# Designing a minibinder for a Lachnospiraceae 2-oxoacid:acceptor oxidoreductase family protein

Target sequence: MEKQFVFAGFGGQGILTTGLIIAHIGAMQDKEVTWIPSYGAEMRGGTANCTVKISDDLIGSPFVKKIDILIAMNQPSIDKFLPQMSDDGLILVNSSIIKKVPQKGNIKVVEIPAAEVCEKISYARGTNICIIGALAACTDLFDKECYEEGIRYYFAKKPQFHEKNLAAFWAGYEYVAKG

Starting binder sequence: QAWEEIPVSVKKVEFSTDKDGNRVAAVVVEDKKTGKEALVEVVVPKERPKLLRVEALRRPGSPKVNVFVEFDDGVYARNVPLLEPEEVEKRLKI

The two are predicted to dock like this:
């Protein structure tokens, strides 16, 4: 099975890093992984994105054909990528910023007010980790422990943030799981 | 359960085109402790991207290693066996 992700939002919000963390988690679960950033015209308009492919099998193309999971942090990202989504896809939306997600096909919409959730735990800078927690709660990609292990690995050189990063992950996870 | 980083070096990077016209990068990394090698083959979006770095992780006792290959166009990860250099050379010729 192959899953095709797009992570998209404003430049500087850790969108590219968020996708790369997910890519590391997939690889640490013995999956084939490809992560491709886009810095071009999107960066000039303040928009950044990356694509991630995670597969049990060989990945034959680095390009995303149909988006299974869109992680969106601004409205322009939804407008751009919604037409490329699979009919049964999932949109995970940062609802702190995004107010409307158009209905299309059987696409499931999951909202996470990442800024408000992270403010409650006094870790405003943890929004990308909170979004990873939300993703973990609304998908069956990996066990929760796999996400924790991957986050710890990715930030191994900054151990002072381990507790805060895990708190952000769980806050996002619990918000979606309860709600 | 914990992943351990394996000290590796890049031995070879080769570029080719497969039968479908896809651009392929073949990266051979060497385990600095044992001299065994991992062969990573990935389809890349552009001709001859620049290799920036590699990283290799293994679960204790696993016969395979997860190799992260960073080119200037992206990051690719593959779970591949550590092999004798002679076996890697045979695979590259095929």
């Amino acid at each position: 099975m192959e899953k095709q992700f797009v992570f998209a939002g404003f430049g500087g919000q850790g969108i590219l890093t968020t996708g790369l963390i997910i890519a590391h988690i997939g690889a640490m679960q013995d999956k084939e992984v490809t992560w491709i950033p886009s810095y071009g015209a999107e960066m000039r308009g303040g928009t950044a994105n990356c694509t991630v492919k995670i597969s049990d099998d060989l990945i034959g193309s680095p390009f995303v054909k149909k988006i299974d999971i869109l992680i969106a942090m601004n409205q322009p990202s939804i407008d751009k990528f919604l037409p490329q989504m699979s009919d049964d896809g999932l949109i995970l939306v940062n609802s702190s910023i995004i107010k409307k997600v158009p209905q299309k096909g059987n696409i499931k919409v999951v909202e996470i007010p990442a800024a408000e959730v992270c403010e409650k735990i006094s870790y405003a800078r943890g929004t990308n980790i909170c979004i990873i927690g939300a993703l973990a709660a609304c998908t069956d990609l990996f066990d929760k422990e796999c996400y924790e292990e991957g986050i710890r690995y990715y930030f191994a050189k900054k151990p002072q943030f381990h507790e805060k990063n895990l708190a952000a992950f769980w806050a996002g996870y619990e918000y979606v799981a309860k709600g | 359960q914990a992943w351990e980083e394996i000290p590796v070096s890049v031995k070879k990077v080769e570029f080719s085109t497969d039968k479908d016209g896809n651009r392929v990068a073949a990266v051979v990394v060497e385990d600095k402790k044992t001299g065994k090698e991992a062969l990573v083959e990935v389809v890349v979006p552009k001709e001859r991207p620049k290799l920036l770095r590699v990283e290799a992780l293994r679960r204790p006792g696993s016969p395979k290693v997860n190799v992260f290959v960073e080119f200037d166009d992206g990051v690719y990860a593959r779970n591949v066996p550590l092999l004798e250099p002679e076996e890697v050379e045979k695979r590259l010729k095929i």

All structures and outcomes here are computed predictions about the interface, not measurements.

## The binder's sixth strand and its surroundings

In which direction does R78H move binding to the target?

Sharply downward, by prediction. The binder's R78, on strand 6, forms a salt bridge with target E32 and a hydrogen bond to the backbone of target V33. Histidine still packs against E32 and hydrogen-bonds to it, but loses both of those links, probably because it is shorter and mostly uncharged. The starting design remains the template, the best design so far.

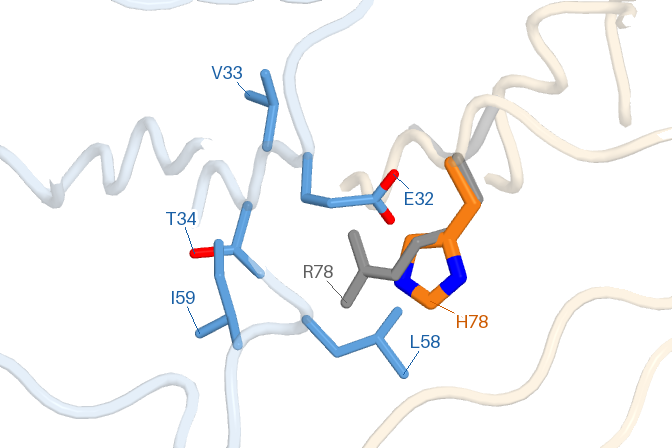
R78H near target E32 and V33, with the old side chain gray, the new one orange and target residues blue. In every panel, a dashed line is a polar contact in that particular model; the text follows the consensus of the predictions, so the two can differ.

How would Y76K change the interaction?

It is predicted to weaken it greatly. The binder's Y76 lies against T34 and I36 on a target strand. The lysine mutant has no reliable modelled pose, so its contacts are unknown, but a flexible, charged chain is plausibly a poor stand-in for a broad ring.

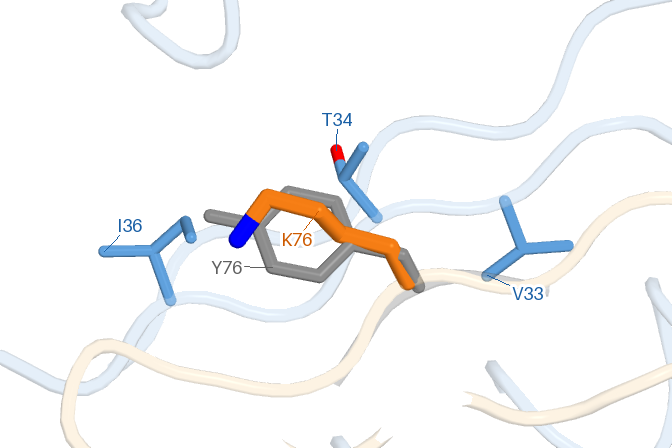
Y76K with target V33, T34 and I36.

Would you expect V43L to help the binder engage the target?

No, it should hinder engagement, according to the prediction. V43, on binder strand 3, rests against G60 and P62 in a target loop. Leucine keeps only G60, and binder N66 trades its hydrogen bond to target D30 for packing against A27. The longer side chain may not fit here.

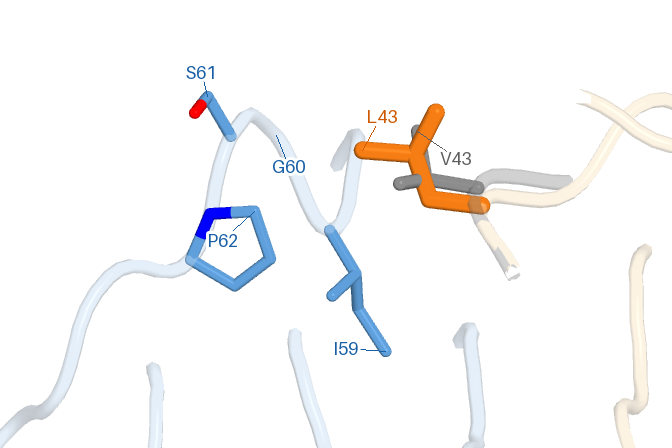
V43L beside target I59, G60, S61 and P62.

Relative to the template, would D73Y raise or lower binding?

Lower it, the model suggests. D73, in the binder loop before strand 6, only grazes target W35, I36 and P37. Tyrosine packs against I36, but binder Y76 loses that same partner and V75 loses target L20. The new ring seems to disturb its neighbours.

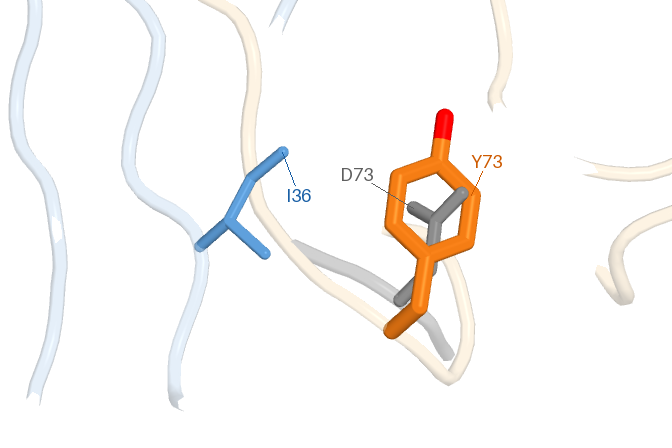
D73Y next to target I36.

What's the verdict on Y76L?

Very unfavourable, with much weaker predicted binding. As with lysine, the mutant cannot be placed on the target with confidence. Hydrophobicity alone appears insufficient against target T34 and I36, which may need tyrosine's flat ring or its hydroxyl.

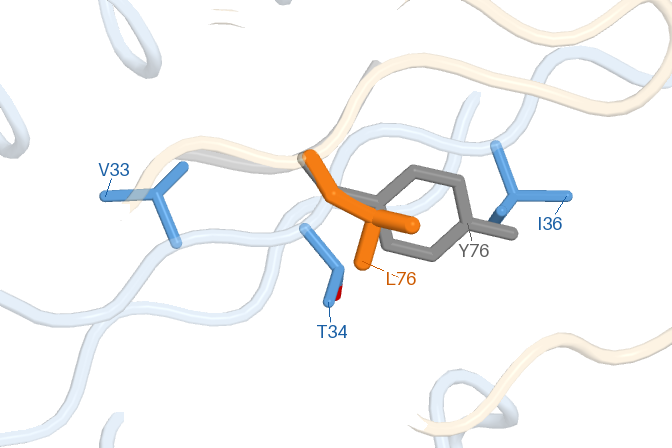
Y76L with target V33, T34 and I36.

Which way does binding go with N79H?

Upward: predicted binding improves. Both side chains, on binder strand 6, pack against target D30, and in the mutant binder P45 also reaches target I36. Histidine offers a broader, still polar surface to the aspartate, though the local contacts do not settle the cause. This mutant becomes the template.

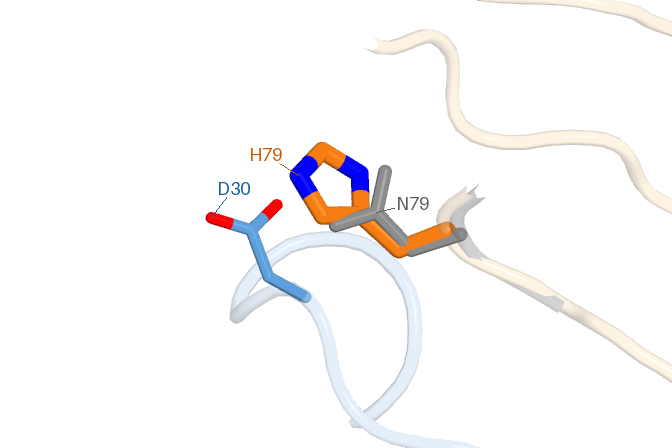
N79H next to target D30.

## Facing the target's helices and loops

How would F68Y alter the interaction?

It likely wouldn't, going by the prediction. On binder strand 5, either ring lies against H24 and A27 of a target helix. The added hydroxyl finds no new partner, and the template keeps F68.

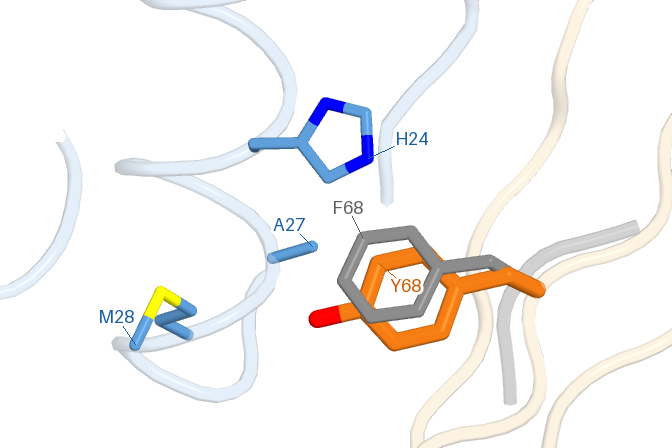
F68Y with target H24, A27 and M28.

Should E55D help the binder engage?

No, predicted engagement seems unaffected. E55, on binder strand 4, hydrogen-bonds to target Y153, while the shorter aspartate makes no lasting contact. That bond apparently contributes little, perhaps because water can replace it. E55 stays.

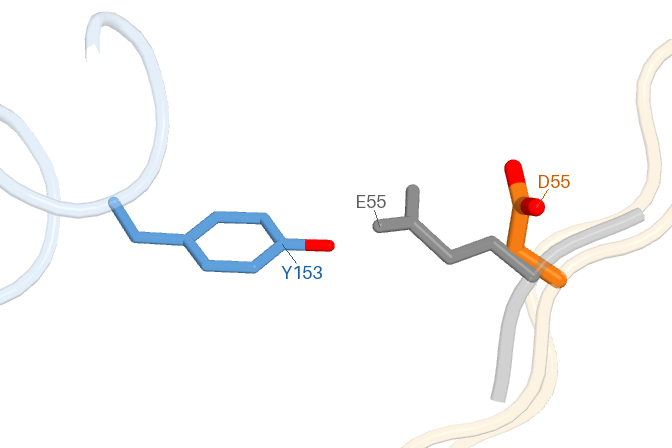
E55D near target Y153.

Would P45D raise or lower binding compared with the template?

Most likely lower it, as modelled. P45, in a binder loop, sits against target I36, P62 and F63. Aspartate retains only F63, and its charge is probably unwelcome on this nonpolar patch.

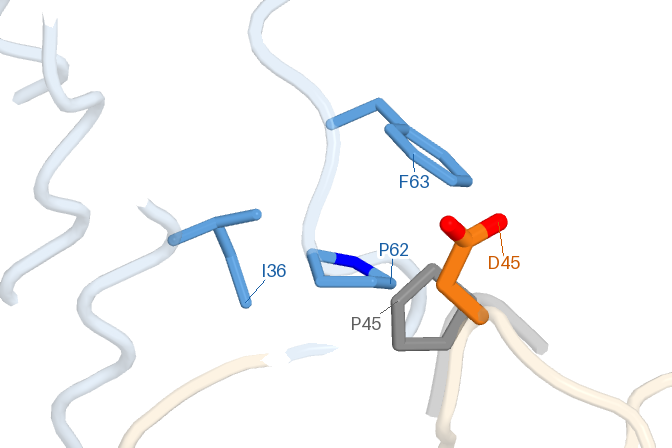
P45D with target I36, P62 and F63.

What's the verdict on R59L?

Strongly unfavourable for predicted binding. From a binder loop, R59 donates a hydrogen bond to the backbone of target M28. Leucine has no side-chain donor and makes no stable contact, and binder P45 also loses target I36.

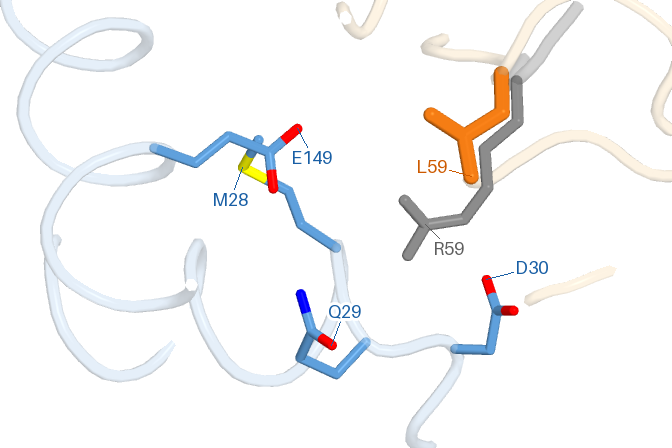
R59L near target M28, Q29, D30 and E149.

In which direction does W3L shift binding?

Upward, with better predicted binding. In the template, W3 near the binder's N-terminus packs against target M28 and E149 and hydrogen-bonds to E149. Leucine keeps only M28. It may sit more comfortably against methionine, but the contacts alone do not explain the gain. W3L joins N79H in the template.

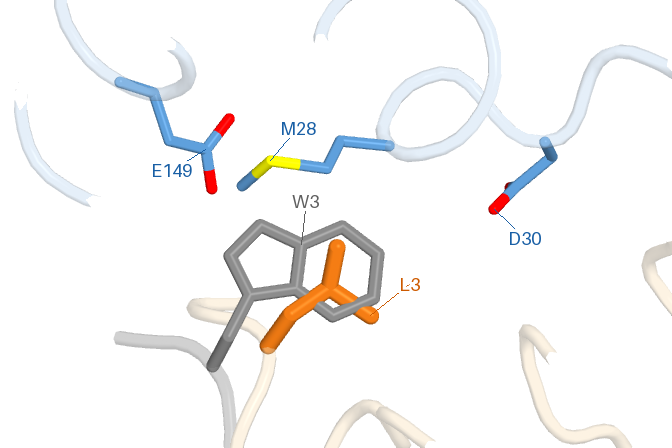
W3L with target M28, D30 and E149.

## Around target D30

What would H79L do to the interaction?

It is expected to weaken it severely. Leucine packs against target D30 as histidine does, and binder N66 even gains a hydrogen bond to the backbone of target A27. Contacts therefore do not account for the loss. One reading is that covering a carboxylate with a nonpolar group is costly, whereas asparagine and histidine are polar neighbours.

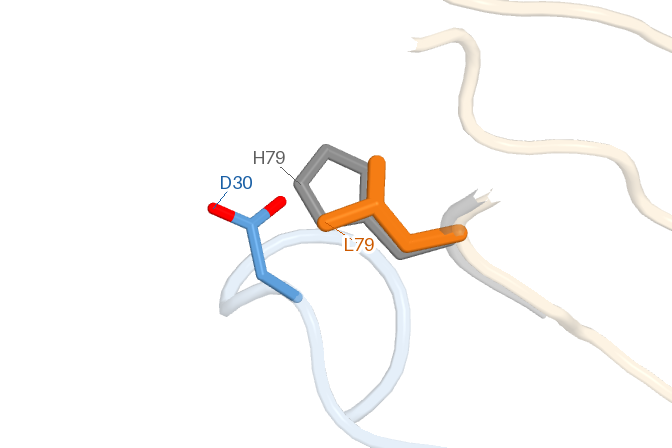
H79L next to target D30.

Would you expect R59Q to help engagement?

No, it is predicted to hinder it badly. In the current template, binder R59 both hydrogen-bonds to the target's M28 backbone and forms a salt bridge with D30. Glutamine merely brushes D30, and binder P45 again loses target I36. Taken with R59L, this suggests that arginine's reach and charge matter, and that polarity is not enough.

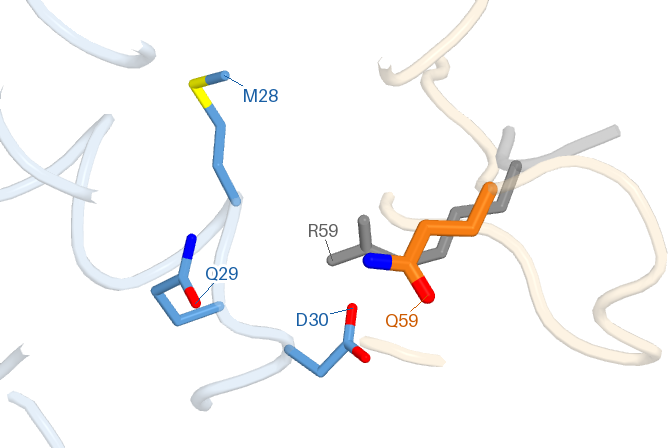
R59Q near target M28, Q29 and D30.

## Around target I36 and P62

Relative to the template, does P45V raise or lower binding?

It raises it, in the prediction. Valine keeps proline's target partners, I36, P62 and F63. Elsewhere, binder R78 gains packing against target L58 but gives up its bond to the V33 backbone, and H79 gains a backbone hydrogen bond to target E32. Valine may let the binder settle differently while still covering the nonpolar patch. The template takes on P45V.

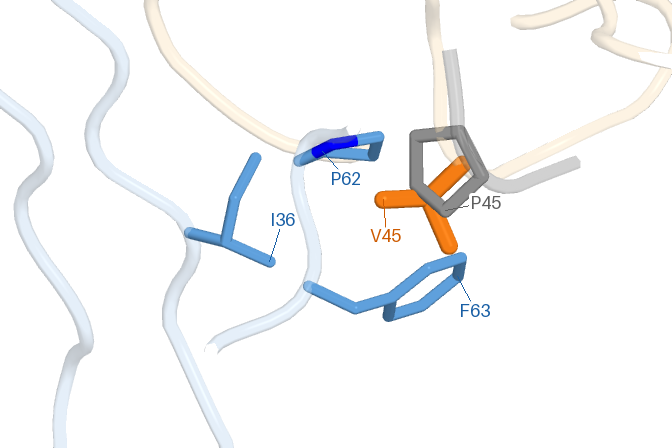
P45V with target I36, P62 and F63.

What's the verdict on V43A?

Neutral: predicted binding is about unchanged. Alanine only skims the target loop from I59 to P62, where valine packs against G60 and P62, but binder N22 gains a hydrogen bond to the G60 backbone, which may compensate. This site seems to tolerate less bulk better than more. V43 stays.

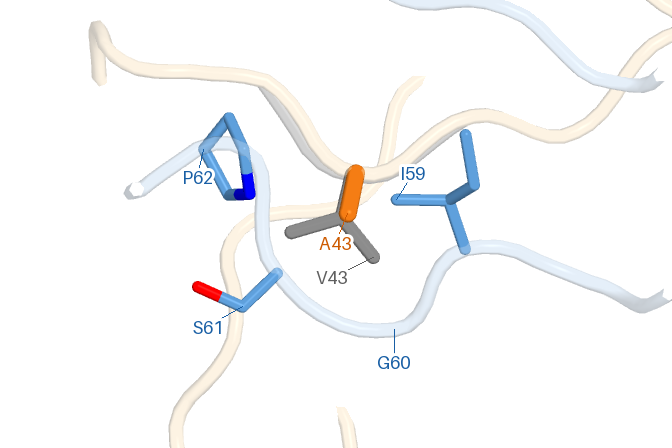
V43A beside target I59, G60, S61 and P62.

Which way does D73N move binding?

Downward: predicted binding deteriorates. Both side chains lie only at the fringe of target I36 and P37. Yet binder R78 loses target L58 and regains its V33 bond, while H79 loses its backbone bond to target E32. The contacts at position 73 do not explain this; aspartate may help shape the binder's own loop, which would also fit D73Y.

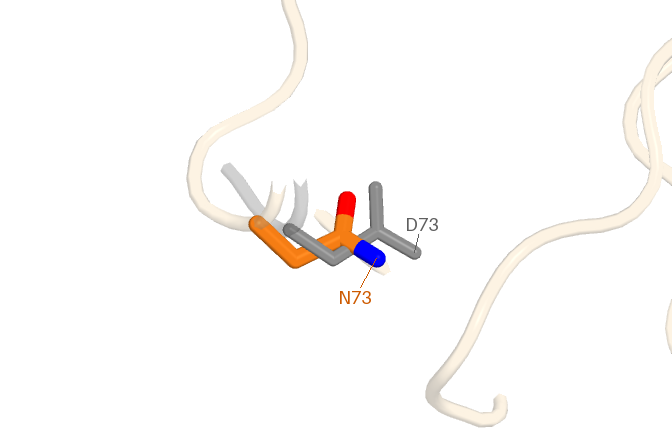
D73N, with no target residue close enough to be drawn.

## What this target wants from a binder

The best design carries W3L, P45V and N79H. It is predicted to bind far better than the starting design, and its interface is modelled with confidence.

Final binder sequence: QALEEIPVSVKKVEFSTDKDGNRVAAVVVEDKKTGKEALVEVVVVKERPKLLRVEALRRPGSPKVNVFVEFDDGVYARHVPLLEPEEVEKRLKI

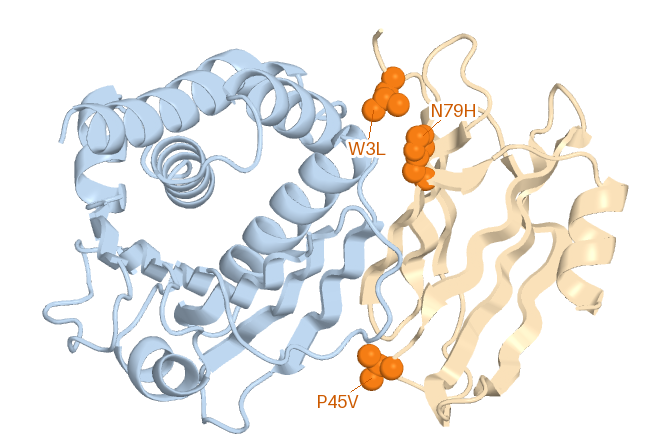
The whole final complex, with the target pale blue, the binder pale orange and the side chains that differ from the start as orange spheres.

The predictions favor a binder whose strand 6 pairs with a target strand, through backbone hydrogen bonds from V75 to target W35 and from A77 to V33. They favor tyrosine at binder position 76, over target T34 and I36, and arginines at 78 and 59, reaching target E32 and D30. At 79, beside D30, polar histidine does best of the residues tried.

Nonpolar target surfaces are predicted to suit modest nonpolar side chains on the binder: leucine at 3 against M28, valine at 45 against I36, P62 and F63, and valine or alanine at 43 by the G60 loop. Position 68 accepts either phenylalanine or tyrosine, and 55 either acidic residue.

The predictions argue against replacing Y76 or either arginine, placing leucine at 79, putting a negative charge at 45, enlarging 43, or changing D73, even though it scarcely meets the target.